Designing a nanobody against a Pseudonocardia core-binding domain

The starting design is a 116-residue nanobody (VHH) that the model cannot place on its target with any confidence. That target is a core-binding (CB) domain-containing protein from Pseudonocardia, possibly just one domain of it. All structures and binding outcomes here are computational estimates, and none has been measured.

Target sequence: MNITGTTLGPFVAWLVTRERDEQTRRRHRMVVEHYLVWCRTERVPRHERRARYLAVPPGGITGDHAAEALERFDEFRRIQALTEVADR

Starting nanobody: EVQLQASGGGLVQAGGSLRLSCAASRSIFSDNVMGWYRQAPGKQRELVASIFSYGLTYYPDSVKGRFAISRDNAENTVYLQMNSLKPEDTAVYYCNTVGLLGPDFWGQGTQVTVSS

A model of the two together, with the target as the first chain:
Amino acid sequence: MNITGTTLGPFVAWLVTRERDEQTRRRHRMVVEHYLVWCRTERVPRHERRARYLAVPPGGITGDHAAEALERFDEFRRIQALTEVADR
Amino acid sequence: EVQLQASGGGLVQAGGSLRLSCAASRSIFSDNVMGWYRQAPGKQRELVASIFSYGLTYYPDSVKGRFAISRDNAENTVYLQMNSLKPEDTAVYYCNTVGLLGPDFWGQGTQVTVSS
């Protein structure tokens, strides 16, 4: 079972190549983790999730910082989707 | 190998407390989001607590203020403290490693039964 491919480990590793500032990387990881967990528990239609999350980001995170993190995550997901190998 | 072992369930009266434990292998515990879910008969499995890799916790409104998740990184163990239990909390409780980019990894569940 390949646990590494289903966690945020690959996103964090990829982020090192895109963002040199460690505090910014930690903030991005924190937001993305929170967003994905939030998505599992809220009954928000898929197409409204991003907008609703950004309207009420977690404490200590501005809407701009949350939007920035989710944009980095979207970029990562697009790249991963293009290179994703089917379940072996 | 993925190994998750939930324990600590049982029968408890309404208003009571119970503490669940979930031991995991280091490979599936370290730096991952850990979660507790429950599934009552006839219902879909639902999240009741998460603890982030950086220690922040999250709870849905149904258990907020009553349940507390914590982790012991030295023992690769996550806990769920359940207080002020209600009959609607009756379910099989599962711990998992939250697979944010893919499927979750699950262990066996532990039964919690809350009587009036």

Numbering is sequential along each chain, with no antibody scheme. Substitutions are always in the nanobody, and each variant is compared with the parent, meaning the best design so far.

1. D31T+F52N+F105Y changes one residue in each CDR, none with a reliable contact in the parent. The variant scores below the parent. Its placement is uncertain too, so contacts cannot explain the drop.

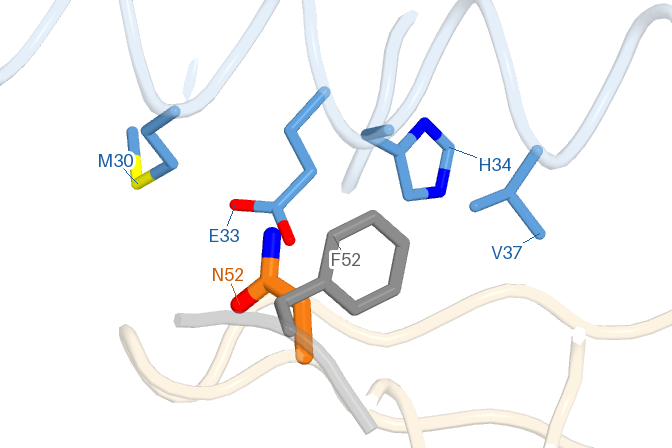
F52N near target M30, E33, H34 and V37, with the old side chain gray, the new one orange and target residues blue. Throughout, dashed lines are the polar contacts of just the one model drawn; the discussion ignores those that don't recur across predictions.

2. D31T+F52R removes an acid from CDR1 and puts a positive charge in CDR2, at positions with no known partners. Predicted affinity decreases, and the nanobody still has no settled position.

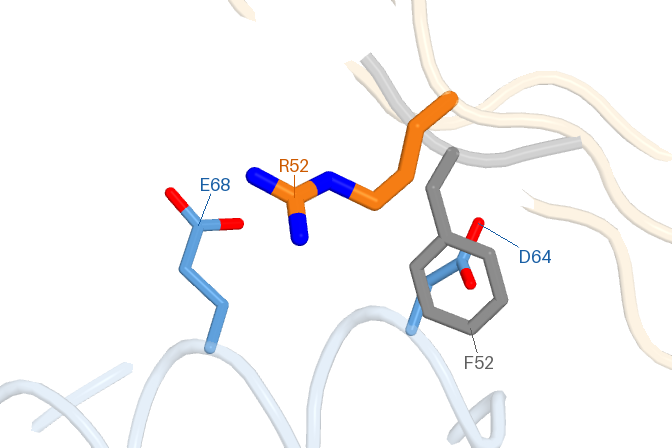
F52R near target D64 and E68, with the old binder laid onto the new pose.

3. S50G+Y54W+L101G strips two side chains and enlarges an aromatic ring, again at residues with no defined contacts. The set is predicted to be deleterious, and no credible interface appears.

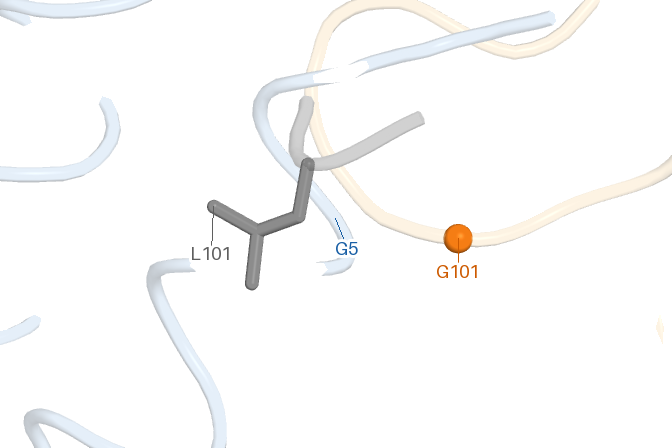
L101G near target G5, with the old binder laid onto the new pose.

4. F52T+V98I+G99S trades a CDR2 ring for threonine and slightly enlarges two CDR3 residues, all without established partners. By the model, this variant is less likely to bind. Its docking remains unresolved.

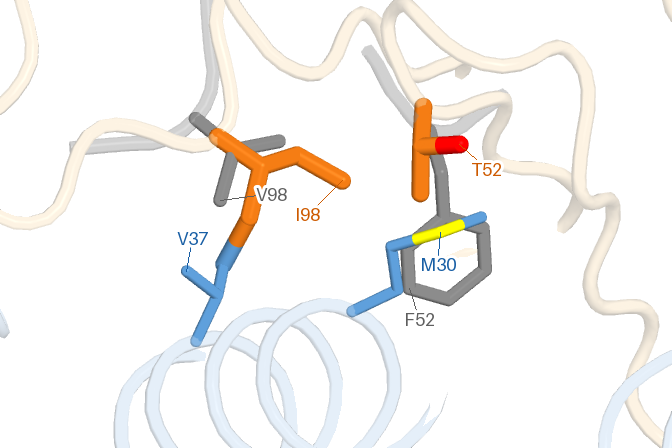
F52T and V98I near target M30 and V37, with the old binder laid onto the new pose.

5. Y54F+G99D+L101I removes a hydroxyl, adds an acid and reshapes a leucine, none at a known contact. The combination is expected to reduce affinity, for no clear structural reason.

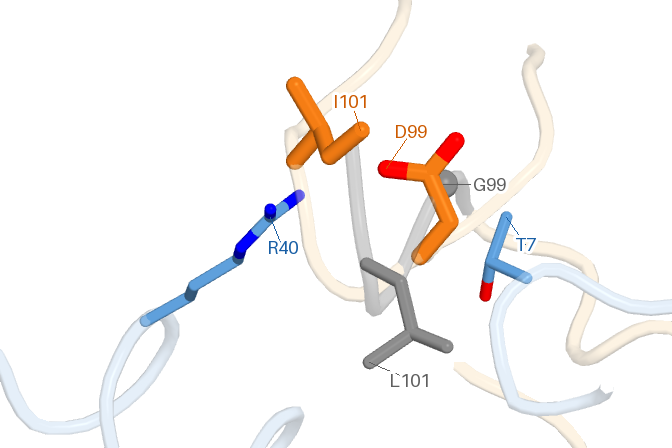
L101I and G99D near target T7 and R40, with the old binder laid onto the new pose.

6. G99P+L101F+G102E+D104G rewrites much of CDR3, which has no dependable contacts in the parent. It scores below the parent. Moving glycines and adding proline probably changes the loop's shape, but no trustworthy pose results.

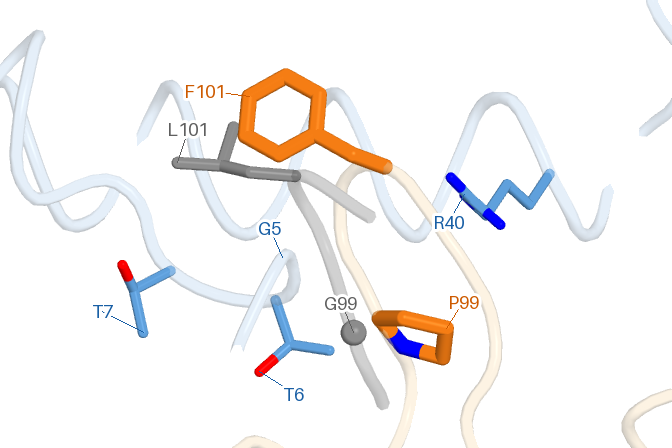
L101F and G99P near target G5, T6, T7 and R40, with the old binder laid onto the new pose.

7. Y54F+G99Y+L101I revisits the unplaced residues of variant 5, with tyrosine at 99. Predicted affinity falls relative to the parent, and the binding site stays undefined.

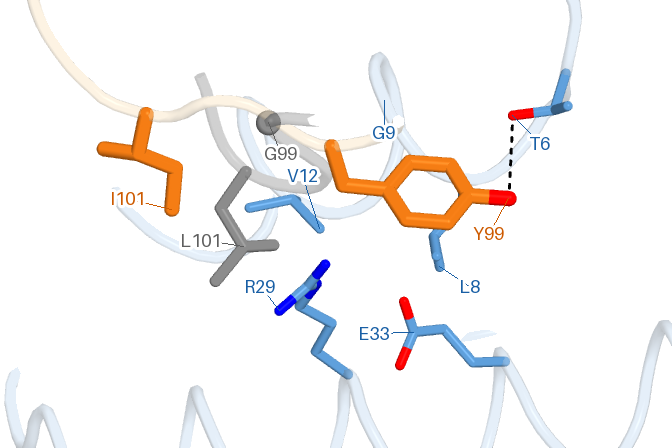
G99Y and L101I near target T6, L8, G9, V12, R29 and E33, with the old binder laid onto the new pose.

8. S53F+G99D+L101F introduces two rings and an acid where no partners are known. The model rates it less likely to bind and again offers no reliable complex.

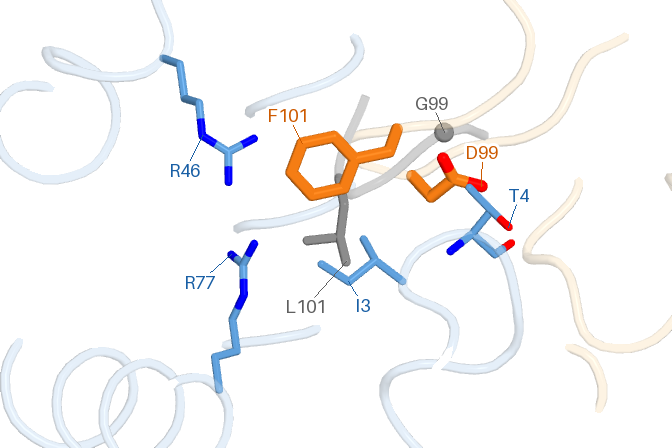
L101F and G99D near target I3, T4, R46 and R77, with the old binder laid onto the new pose.

9. Y58M+L100Q replaces a CDR2 tyrosine and a CDR3 leucine, neither with an assigned contact. Predicted affinity increases greatly, and this becomes the parent. A defined pose emerges, with M58 lying against target H34, V37 and W38, and Q100 against target L36. Flexible, nonpolar methionine may fit that helical surface better than a rigid tyrosine ring, though the two substitutions cannot be credited separately.

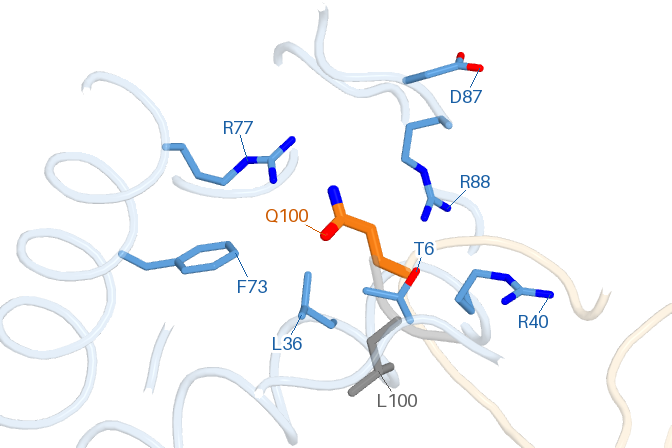
L100Q near target T6, L36, R40, F73, R77, D87 and R88.

10. Next is F52L+G99D+L101K. In the parent, F52 covers target E33, H34 and V37, the G99 backbone hydrogen-bonds to target R40, and L101 grazes target G5, T6 and R40. The set is predicted to be beneficial and is carried forward.

L52 keeps the same partners, while K101 only brushes R40. D99 retains the backbone bond, rests against target I3 and T6, and hydrogen-bonds to T6. The pose shifts, and nanobody S53 gains hydrogen bonds to target R29 and E33. These polar contacts plausibly drive the gain. G99D was also in variants 5 and 8, so any benefit from it seems to depend on the surrounding sequence.

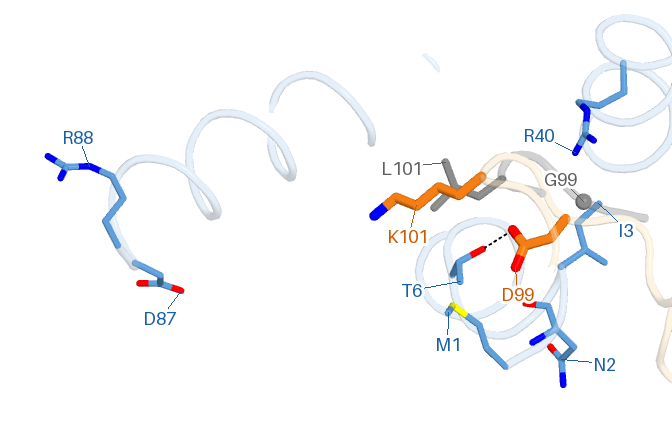
G99D and L101K near target M1, N2, I3, T6, R40, D87 and R88.

11. L52G+Q100I removes the leucine over target E33, H34 and V37 and replaces the glutamine beside target L36. It scores far below the parent. G52 hardly reaches E33, although I100 keeps L36 and adds a backbone hydrogen bond to target R40. In the shifted pose, nanobody D31 gains a salt bridge with target R29, but nanobody V33, L47 and Y54 lose contacts. A gap at 52 probably costs more than the new bonds return.

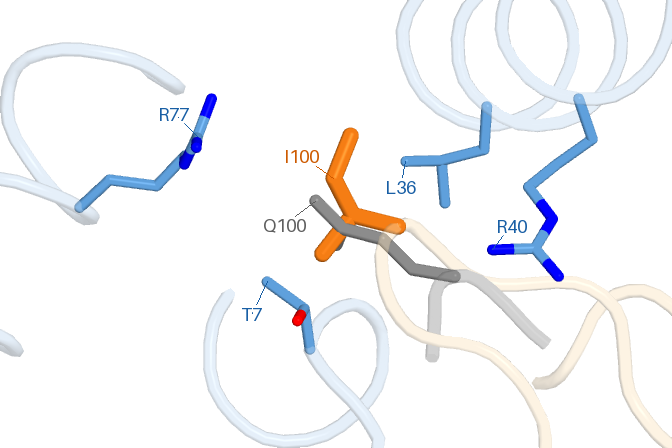
Q100I near target T7, L36, R40 and R77.

12. M58Y+D99G restores two starting residues. M58 contacts target H34, V37 and W38, and D99 engages target I3, T6 and R40. Predicted affinity drops sharply, and the defined pose disappears. Since variant 9 docks with glycine at 99, tyrosine at 58 is the likelier cause, though it is not tested alone.

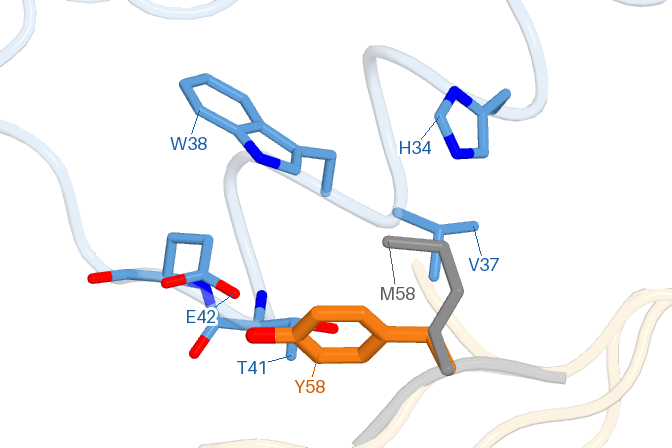
M58Y near target H34, V37, W38, T41 and E42, with the variant laid onto the earlier design's pose.

13. D31T+N32R+L52S+S53T alters CDR1 and CDR2. D31 grazes target R29, and N32 grazes target I3 and T4. L52 covers target E33, H34 and V37, while S53 hydrogen-bonds to R29 and E33. The variant is predicted to be strongly deleterious and can no longer be placed reliably. Shrinking 52 while disturbing its hydrogen-bonding neighbor could explain this, as could the bulky new arginine.

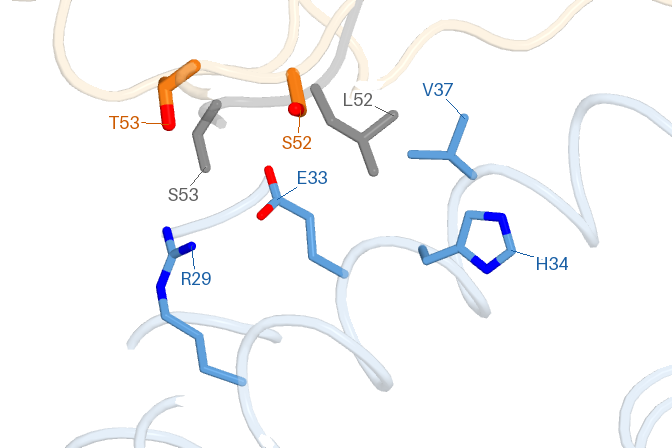
L52S and S53T near target R29, E33, H34 and V37, with the variant laid onto the earlier design's pose.

14. L52T+V98I+Q100L changes the same leucine, a valine in slight contact with target V37, and the glutamine against target L36. By the model, it is much less likely to bind. I98 reaches target L36, V37 and R40, but T52 keeps only E33, and L100 has no steady partner. The pose moves, and nanobody L56 and M58 lose target H34 and W38, respectively. Extra packing at 98 apparently cannot offset a looser CDR2.

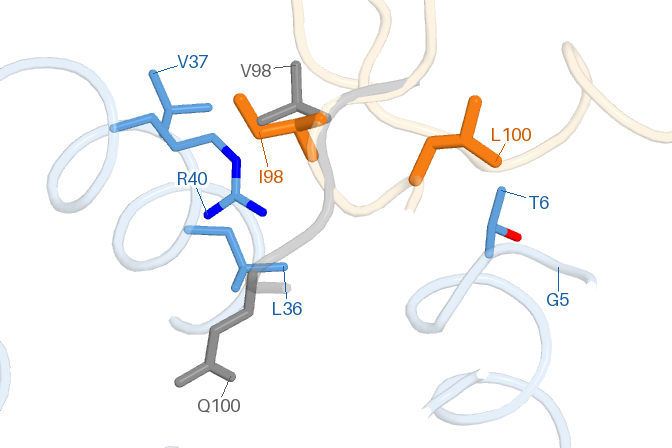
Q100L and V98I near target G5, T6, L36, V37 and R40, with the old binder laid onto the new pose.

15. D31G+T97V+G102V+F105Y acts at the edge of the interface. D31, T97 and G102 lightly touch target R29, N2 and R40, respectively, and F105 has no steady contact. The set is expected to enhance affinity and becomes the parent.

The G31 backbone hydrogen-bonds to R29, Y105 lies against target M1 and I3, and both valines make only glancing contacts. As the pose shifts, nanobody S53 loses its bond to R29, but nanobody S50 meets target V37 and D99 hydrogen-bonds to the target T7 backbone. A better hold on the target's N-terminal stretch may account for the gain, though no substitution is isolated.

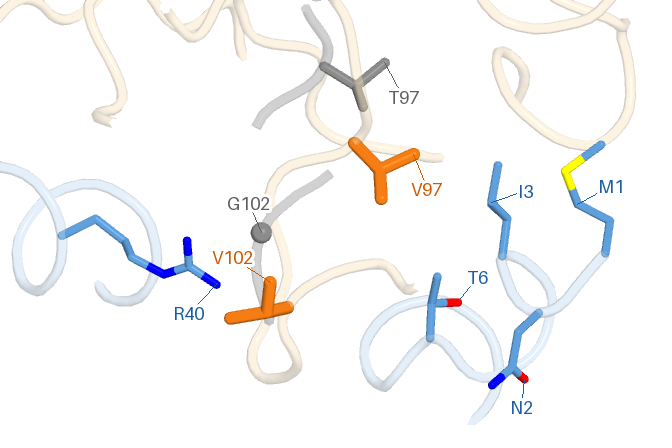
T97V and G102V near target M1, N2, I3, T6 and R40.

16. G31D+L52T+Q100L changes the glycine bonded to target R29 and the leucine over target E33, H34 and V37. It also replaces Q100, which now contacts target T7, L36 and R77 and hydrogen-bonds to R77. Predicted affinity decreases, so the parent stays.

D31 loses the R29 bond, and T52 again holds only E33. L100 sits against target L36, F73 and R77, but its side chain cannot hydrogen-bond. Nanobody K101 also loses a salt bridge with target E84. Lost polar contacts and thinner packing at 52 probably both contribute.

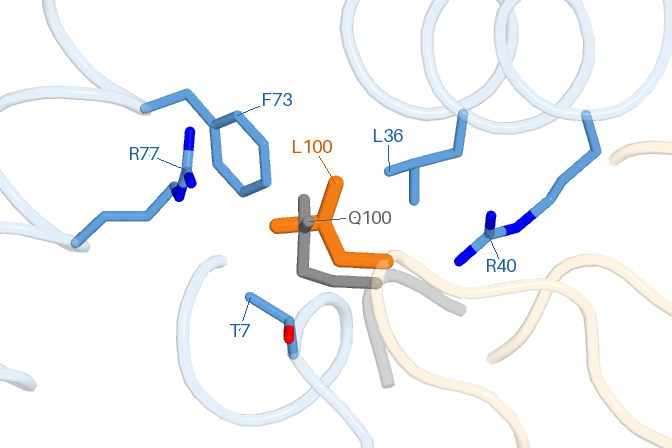
Q100L near target T7, L36, R40, F73 and R77.

The best design is variant 15, which carries D31G+F52L+Y58M+T97V+G99D+L100Q+L101K+G102V+F105Y. It scores far above the start, although its predicted interface is only moderately confident.

Final nanobody: EVQLQASGGGLVQAGGSLRLSCAASRSIFSGNVMGWYRQAPGKQRELVASILSYGLTMYPDSVKGRFAISRDNAENTVYLQMNSLKPEDTAVYYCNVVDQKVPDYWGQGTQVTVSS

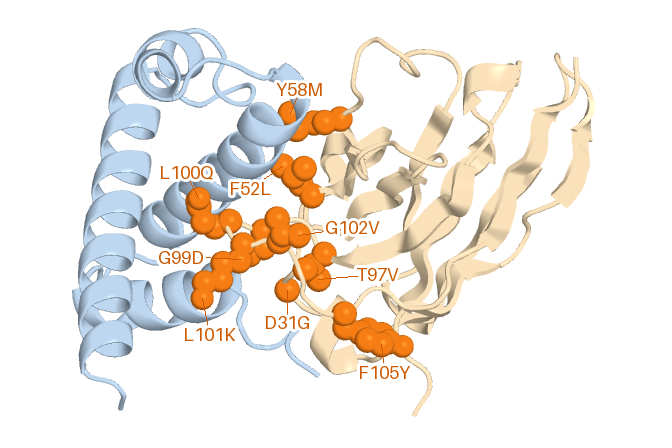
The final complex, with the target pale blue, the nanobody pale orange and side chains that differ from the start as orange spheres.

The predictions favor a binder that covers the target's helical face at E33, H34, V37 and W38 with nonpolar side chains: leucine at nanobody position 52 and methionine at 58. Beside them, nanobody S53 hydrogen-bonds to target E33, and the G31 backbone to target R29.

In CDR3, the favored residues are mostly polar. Aspartate at 99 hydrogen-bonds to target T7 and L8, and through its backbone to R40. Glutamine at 100 lies against target L36 and bonds to R77, while lysine at 101 pairs with target E84. Tyrosine at 105 covers target M1 and I3.

The predictions disfavor small or polar residues at 52, tyrosine at 58, and leucine or isoleucine at 100. Every variant combines several substitutions, so these preferences are inferences from recurring patterns.